Mutating a minibinder against bacterial GrpE

The target was the bacterial protein GrpE.

Target sequence: MLENSSSGDSEQTMAEGAKIIYEKFKNVLEKEGLEKIESSGKPFDPQIHEALMMQPINDKKQHDIILDVFQEGFKLKDKLLRPSKVIVGKFEEKQENSSD

Starting binder sequence: NEEEILKRIQYLIEIAYLKLKKYKKEKDKDAKEKLKEEIILIIEEAEELLKEGGLEGNPPFLNFDVLFEAMKEEIKNQ

Modelled complex:
Amino acid sequence: MLENSSSGDSEQTMAEGAKIIYEKFKNVLEKEGLEKIESSGKPFDPQIHEALMMQPINDKKQHDIILDVFQEGFKLKDKLLRPSKVIVGKFEEKQENSSD
Amino acid sequence: NEEEILKRIQYLIEIAYLKLKKYKKEKDKDAKEKLKEEIILIIEEAEELLKEGGLEGNPPFLNFDVLFEAMKEEIKNQ
């Protein structure tokens, strides 16, 4: 059986090329002091993180803790280049986790 | 066409980075300032190409701003 070939491969190839370019120069800049901001599992800090949303949770220990990272933040030496974009836990007593 | 834009952006970033390395070693103030101006113009052209191509909001292009801001910061911290 012969099927028409998909045209989607060219878009995937371009995204891969862009990623290769980005990773090449990110690696170079890391030697100059570029650092990823550690975010997941950390307390939310508005000086280095940007909360996209507050996710309701039923575990008080996770209140104001970063639950997920949407976009990684970076700093160069002591200078913030961009904050991490994160999802932060907000304890709410009326909220219950569904088991199924 | 997006492939041509990507190749041109890659070229601009490579040139900007090479000029940045030269900038860091340059001791003559006038030459150092000229290199800074050249780097800024190259970065701005790369940023405009991303915007013109509609690519700036797409992964992995979302992270190209990290490269641009890092290079800009390196020439501010003289």

None of these binders was made or tested, and all structures and effects on binding are predictions.

The first design carried Ile13Leu/Pro60Ser. Ile13, in the binder's first helix, rested against target Phe25, and Pro60, in a binder loop, touched target Ala15. Computed binding hardly moved, so the starting binder remained the current lead. Leu13 kept Phe25 and also reached target Ile21, while Ser60 made no lasting contact. Either both changes mattered little or their effects cancelled.

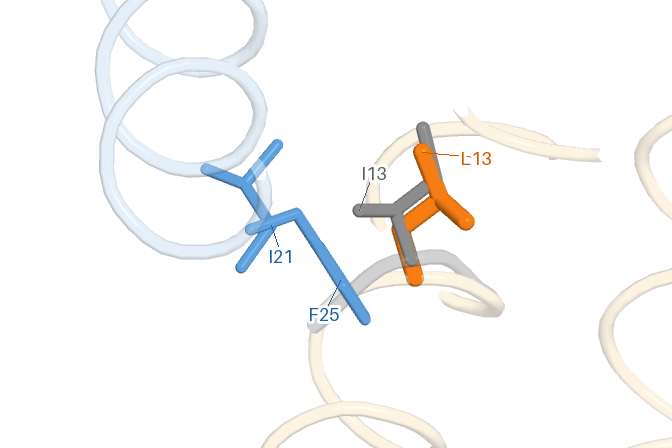
Ile13Leu near target Ile21 and Phe25, with the old binder laid onto the new pose; the old side chain is gray, the new one orange and target residues blue. The close-ups each come from a single predicted structure, whose polar contacts are dashed; only those that persist from model to model count as bonds in the text.

Phe61Tyr/Val66Glu changed a loop residue that lay on target Ala18 and a third-helix residue that sat against target Leu34, Phe74 and Arg82. Computed binding fell sharply, and the binder could not be placed reliably. Glutamate might pair with Arg82, but its charge would also lie beside two hydrophobic side chains, a likely cost. The added hydroxyl at position 61 could also have contributed.

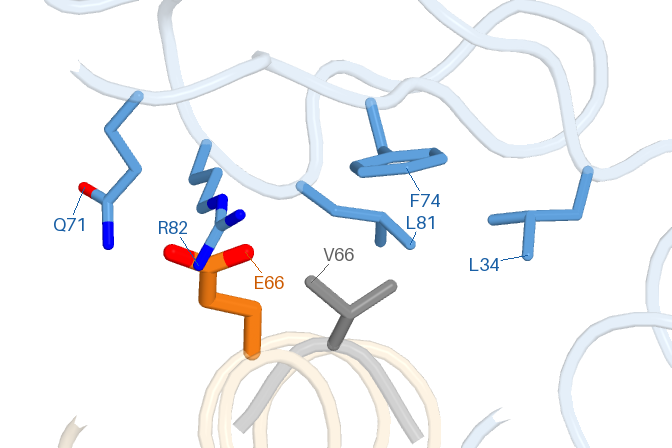
Val66Glu, laid onto the earlier pose, near target Leu34, Gln71, Phe74, Leu81 and Arg82.

In Gln10Phe/Asn63Gln, the original first-helix glutamine touched target Ile21, while the loop asparagine lay against target Tyr22 and hydrogen-bonded to target Arg82. The pair brought a large drop in computed binding, with no dependable pose. Phenylalanine may have been too bulky, or glutamine's extra carbon may have carried the amide out of position for its hydrogen bond.

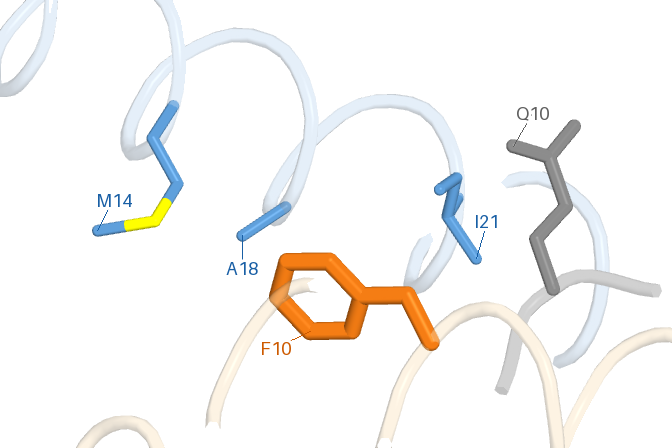
Gln10Phe with target Met14, Ala18 and Ile21.

Gln10Phe/Glu14Phe combined the same replacement of the glutamine beside target Ile21 with a mutation one helical turn along. There, binder Glu14 formed a salt bridge with target Lys24 and touched target Phe25. Computed binding went down, and the pose was again uncertain. The shared Phe10 cast suspicion on a ring at that position, although removing the charge that paired with Lys24 offered another explanation.

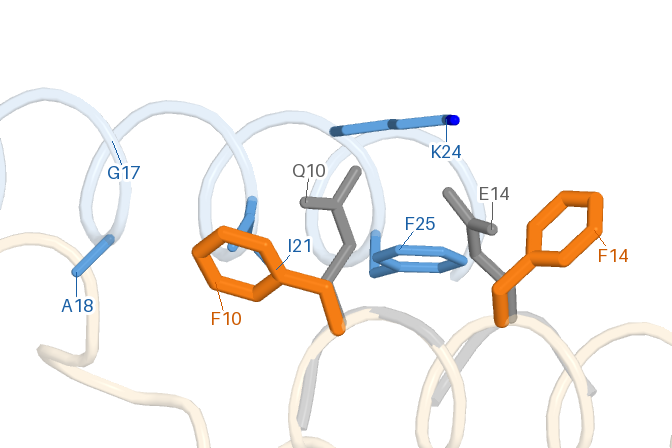
Gln10Phe/Glu14Phe, laid onto the earlier pose, near target Gly17, Ala18, Ile21, Lys24 and Phe25.

Next came Asn1Ser/Ile13Met. The binder's terminal Asn1 had no regular target partner, and Ile13 lay against target Phe25. Computed binding went up, and this design became the current lead. Ser1 stayed free of the target, Met13 kept Phe25, and binder Leu6 picked up target Met14. Flexible methionine may have fitted the aromatic ring better than branched isoleucine, but serine can also stabilize the start of a helix, so the credit could not be assigned.

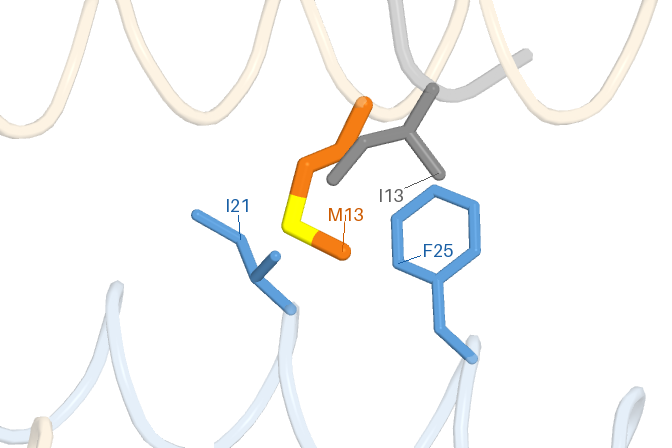
Ile13Met with target Ile21 and Phe25.

Met13Tyr/Met71Arg replaced the binder methionine on target Phe25 and another, in the third helix, that only grazed target Phe25 and Leu29. Computed binding dropped steeply, leaving no convincing pose. A rigid ring and a positive charge had arrived at the same hydrophobic patch, and either could have disturbed its packing.

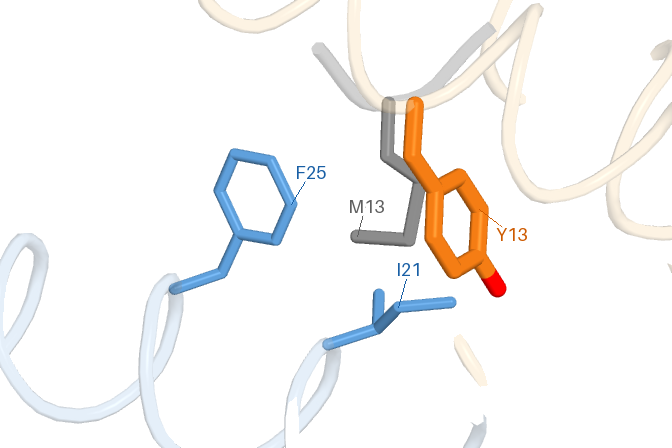
Met13Tyr, laid onto the earlier pose, near target Ile21 and Phe25.

Phe64Met/Val66Tyr altered the start of the binder's third helix. Phe64 covered target Ala18, Ile21 and Tyr22, and Val66 met target Leu34, Phe74 and Arg82. The result was much weaker computed binding. Tyr66 kept the valine's partners and added a hydrogen bond to Tyr22, but Met64 retained only Tyr22, and binder Leu6 lost target Gly17, Ala18 and Ile21. The new hydrogen bond apparently could not make up for poorer packing along the target helix.

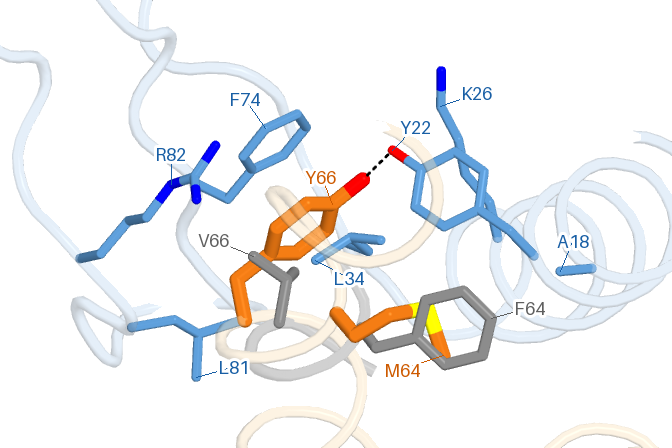
Phe64Met/Val66Tyr with target Ala18, Tyr22, Lys26, Leu34, Phe74, Leu81 and Arg82.

Before Lys24Glu/Phe61Ser, the binder's first-helix Lys24 formed a salt bridge with target Glu32, and its Phe61 rested on target Met14 and Ala18. With both mutations, computed binding declined substantially. Neither new residue held a target contact, and the binder shifted. Reversing the charge removed an attraction, while serine gave up a broad hydrophobic surface, and both losses probably mattered.

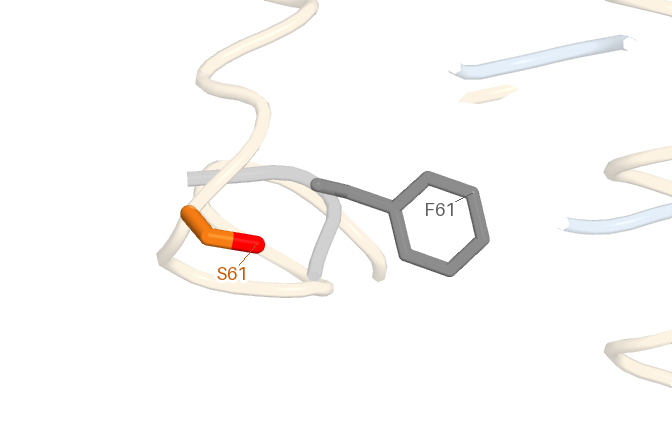
Phe61Ser, with the old binder laid onto the new pose and no target residue close enough to draw.

Leu6Val/Glu69Asp shortened two binder side chains. Leu6, in the first helix, touched target Met14, Gly17, Ala18 and Ile21, whereas Glu69, in the third, just brushed target Leu81. Computed binding was essentially unchanged, and the current lead stood. Val6 kept only Met14, and Asp69 remained peripheral. Binder Gln10 now reached target Gly17 and binder Met13 reached Ile21, so neighbours may have compensated for the smaller residue.

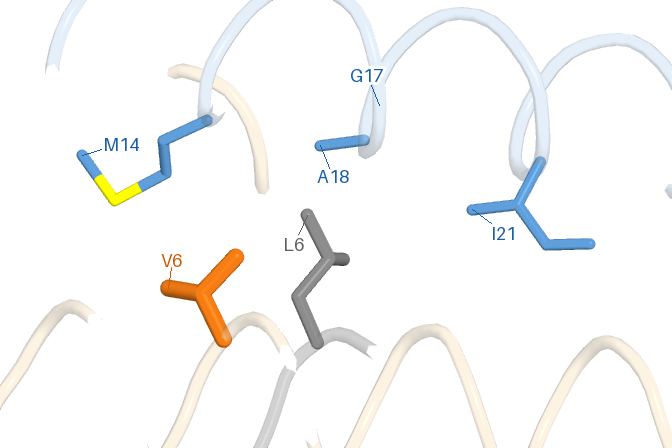
Leu6Val with target Met14, Gly17, Ala18 and Ile21.

Lys24Phe/Ala70Thr changed the binder lysine paired with target Glu32 and the small third-helix alanine facing target Leu29. This lowered computed binding. Phe24 lay against target Val28, Leu29 and Glu32, and Thr70 added target Leu81, but the pose moved and binder Leu6 lost most of its partners. The new packing seemingly did not repay the lost salt bridge or possible crowding at position 70.

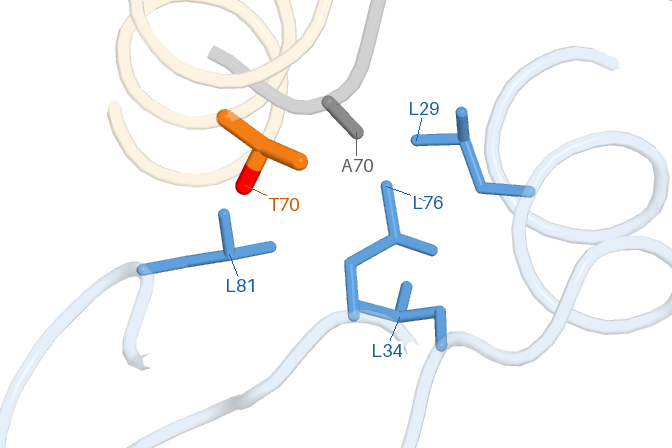
Ala70Thr with target Leu29, Leu34, Leu76 and Leu81.

Leu6Ile/Leu67Ile exchanged two leucines for their isomer. Binder Leu6 spanned target Met14, Gly17, Ala18 and Ile21, and Leu67, in the third helix, sat among target Tyr22, Phe25, Lys26 and Leu29. Computed binding rose, making this the current lead. Ile67 kept the same partners, while Ile6 touched only Met14. Binder Gln10 moved from Ile21 to Gly17 and Ala18, Met13 gained Ile21, and the backbone of binder Leu62 lost a hydrogen bond to target Arg82. These exchanges did not clearly explain the gain, though a better fit of side-chain shapes was plausible.

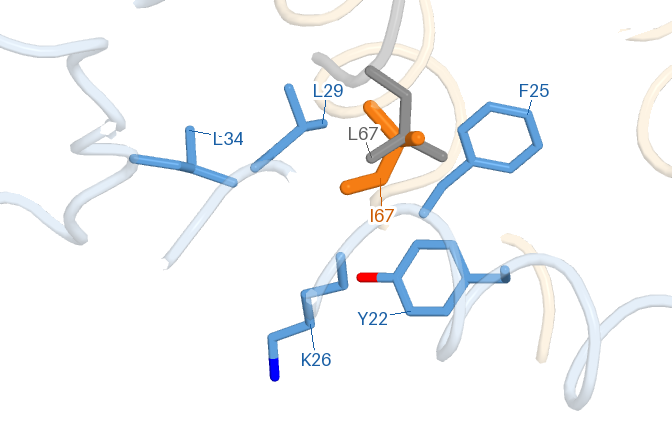
Leu67Ile with target Tyr22, Phe25, Lys26, Leu29 and Leu34.

Ile6Tyr/Asn63Phe put rings in place of the binder isoleucine on target Met14 and the asparagine that touched target Tyr22 and hydrogen-bonded to Arg82. Computed binding went down a long way. Tyr6 hydrogen-bonded to the target backbone at Met14 and Ala18, and Phe63 lay against Tyr22 and target Phe74. However, the asparagine's hydrogen bond was gone, binder Gln10 lost Gly17 and Ala18, and binder Phe64 lost Tyr22. The rings may have made their contacts by displacing their neighbours.

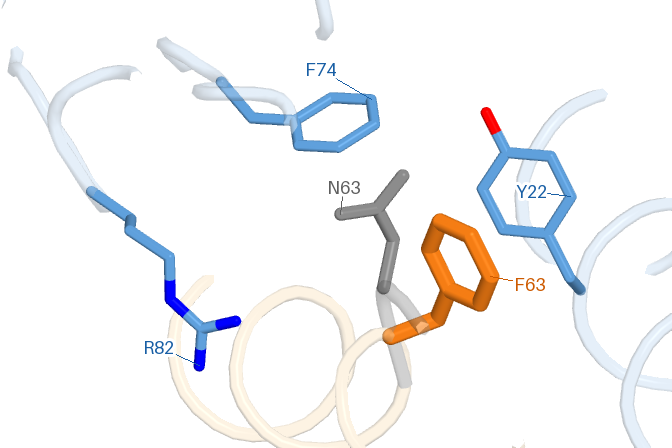
Asn63Phe with target Tyr22, Phe74 and Arg82.

Tyr17Lys/Ile67Arg involved both main contact helices of the binder. Tyr17 lay over target Ile21, Lys24 and Phe25, and Ile67 met target Tyr22, Phe25, Lys26 and Leu29. A large loss of computed binding followed, and no reliable pose emerged. Both mutations put positive charge on a largely hydrophobic surface near a target lysine, which probably combined poor packing with repulsion.

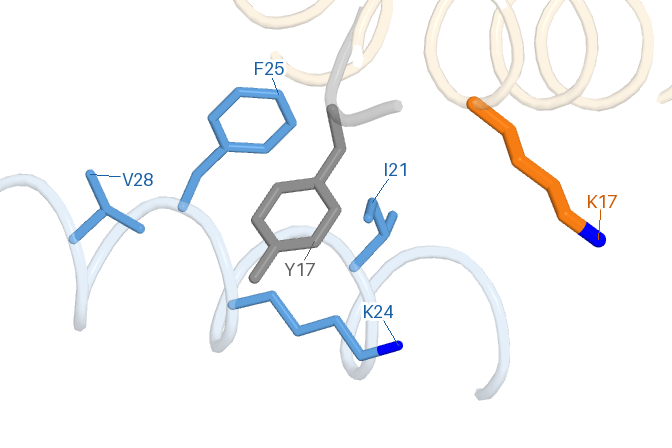
Tyr17Lys, laid onto the earlier pose, near target Ile21, Lys24, Phe25 and Val28.

Ile6Val/Glu56Asp trimmed the binder residue on target Met14 and a loop glutamate with no regular target contact. Computed binding stayed about level, so neither mutation was kept. Val6 still touched Met14, and Asp56 remained unengaged. As with the earlier valine, a small hydrophobic side chain seemed sufficient at position 6.

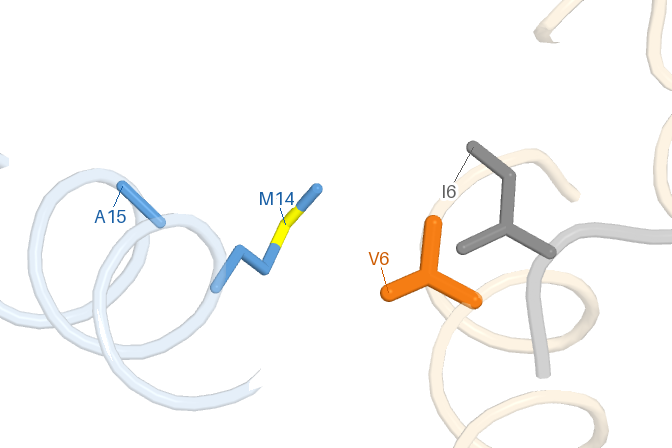
Ile6Val with target Met14 and Ala15.

Phe64Asp/Glu74Ile changed opposite ends of the interface along the binder's third helix. Phe64 rested on target Ala18 and Tyr22, while Glu74 formed a salt bridge with target Lys77 but also sat against the like charge of target Glu32. Computed binding fell heavily, and the binder's placement became uncertain. Burying aspartate where a ring had been was the likelier cause, although the lost salt bridge could have added to it.

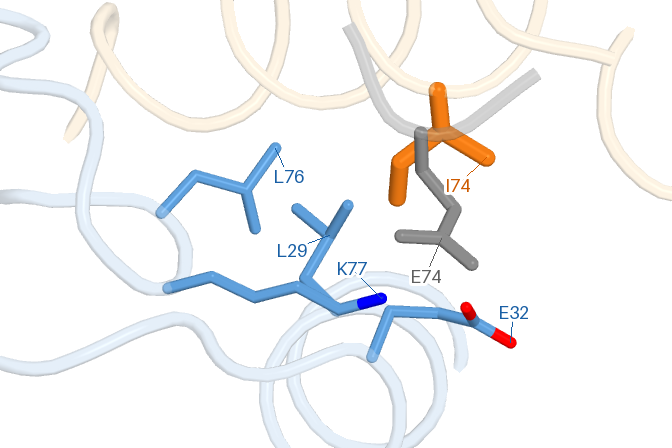
Glu74Ile with target Leu29, Glu32, Leu76 and Lys77.

In Gln10Ala/Ala70Val, the binder's glutamine had covered target Gly17 and Ala18, and its alanine had faced target Leu29. Computed binding was far lower, without a trustworthy pose. Ala10 may have left a gap over those small target residues. Val70, like the earlier threonine, branches close to the backbone and may have crowded a tight site.

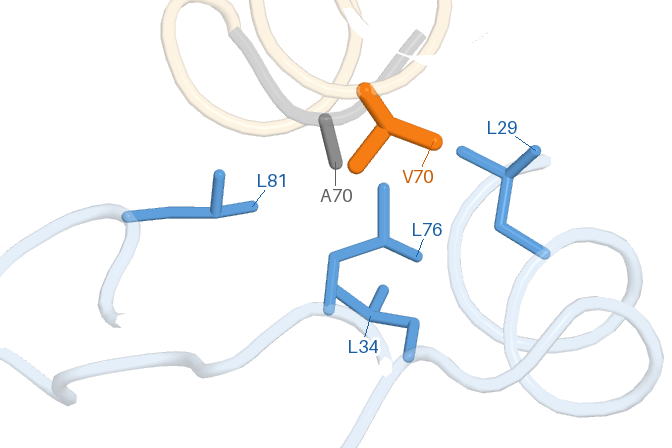
Ala70Val with target Leu29, Leu34, Leu76 and Leu81.

Ala16Gly/Glu74Lys changed a first-helix alanine that scarcely reached target Phe25 and the binder glutamate between target Glu32 and Lys77. There was no appreciable change in computed binding, and the current lead was retained. Gly16 stayed marginal. Lys74 formed a salt bridge with Glu32 but now had a like charge in Lys77, apparently trading one attraction and repulsion for another.

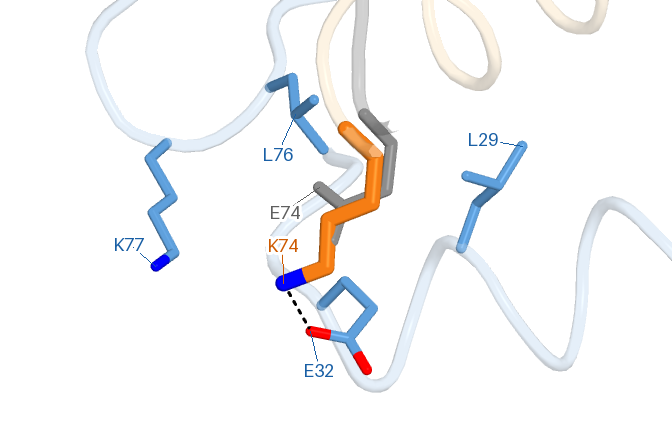
Glu74Lys with target Leu29, Glu32, Leu76 and Lys77.

Gln10Leu/Glu73Ile replaced the binder glutamine over target Gly17 and Ala18 and a third-helix glutamate that touched target Leu76 and formed a salt bridge with target Lys79. Computed binding increased, and the design became the current lead. Leu10 and Ile73 kept the same neighbours, though the salt bridge was lost, and Ile43 in the binder's second helix reached target Phe25. Leucine may have filled a space too large for alanine and too tight for phenylalanine, while isoleucine may have suited Leu76 and the hydrocarbon part of Lys79. Their separate effects were unknown.

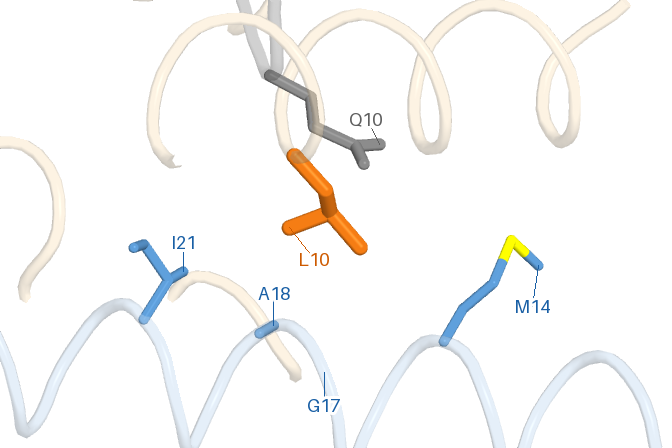
Gln10Leu with target Met14, Gly17, Ala18 and Ile21.

That design was the best overall, carrying Asn1Ser/Leu6Ile/Gln10Leu/Ile13Met/Leu67Ile/Glu73Ile. Its computed binding was far above that of the starting binder, and its interface was predicted with confidence.

Final binder sequence: SEEEIIKRILYLMEIAYLKLKKYKKEKDKDAKEKLKEEIILIIEEAEELLKEGGLEGNPPFLNFDVIFEAMKIEIKNQ

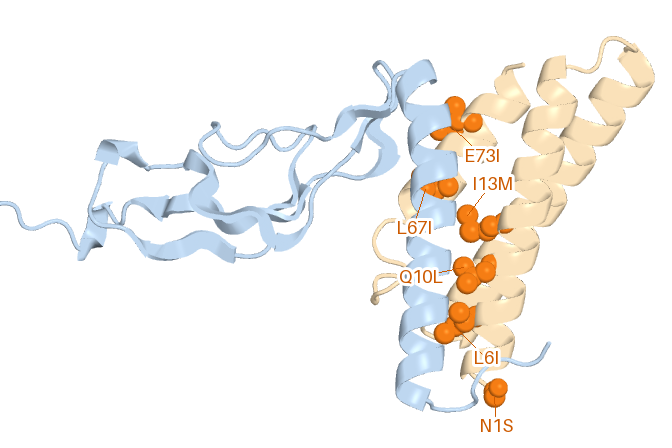
The whole final complex, with the target pale blue, the binder pale orange and side chains that differ from the start as orange spheres.

Because mutations came in pairs, preferences at single positions remained inferences. The predictions favored close hydrophobic packing along the target helix from Met14 to Leu29. On the binder's first helix, that meant a modest aliphatic residue at position 6, leucine at 10, and Met13 and Tyr17 against target Phe25. From the loop and third helix, it meant Phe61 and Phe64 over target Ala18, isoleucine at 67, and a small alanine at 70 facing target Leu29. Against the target's strands, the favored binder residues were Val66 on Phe74 and Ile73 on Leu76.

The favored designs also kept polar partners for the target's charges: binder Asn63 and Asp65 for Arg82, and binder Glu14 for Lys24. Binder position 74 tolerated either charge. The predictions argued against charges at binder positions 17, 64, 66, 67 and 71, rings at 6, 10, 13, 63 and 66, branched residues at 70, and replacing Phe61, Phe64 or the binder's Lys24. Larger side chains often added contacts while computed binding went down, so the predictions favored a good fit that left neighbouring contacts intact.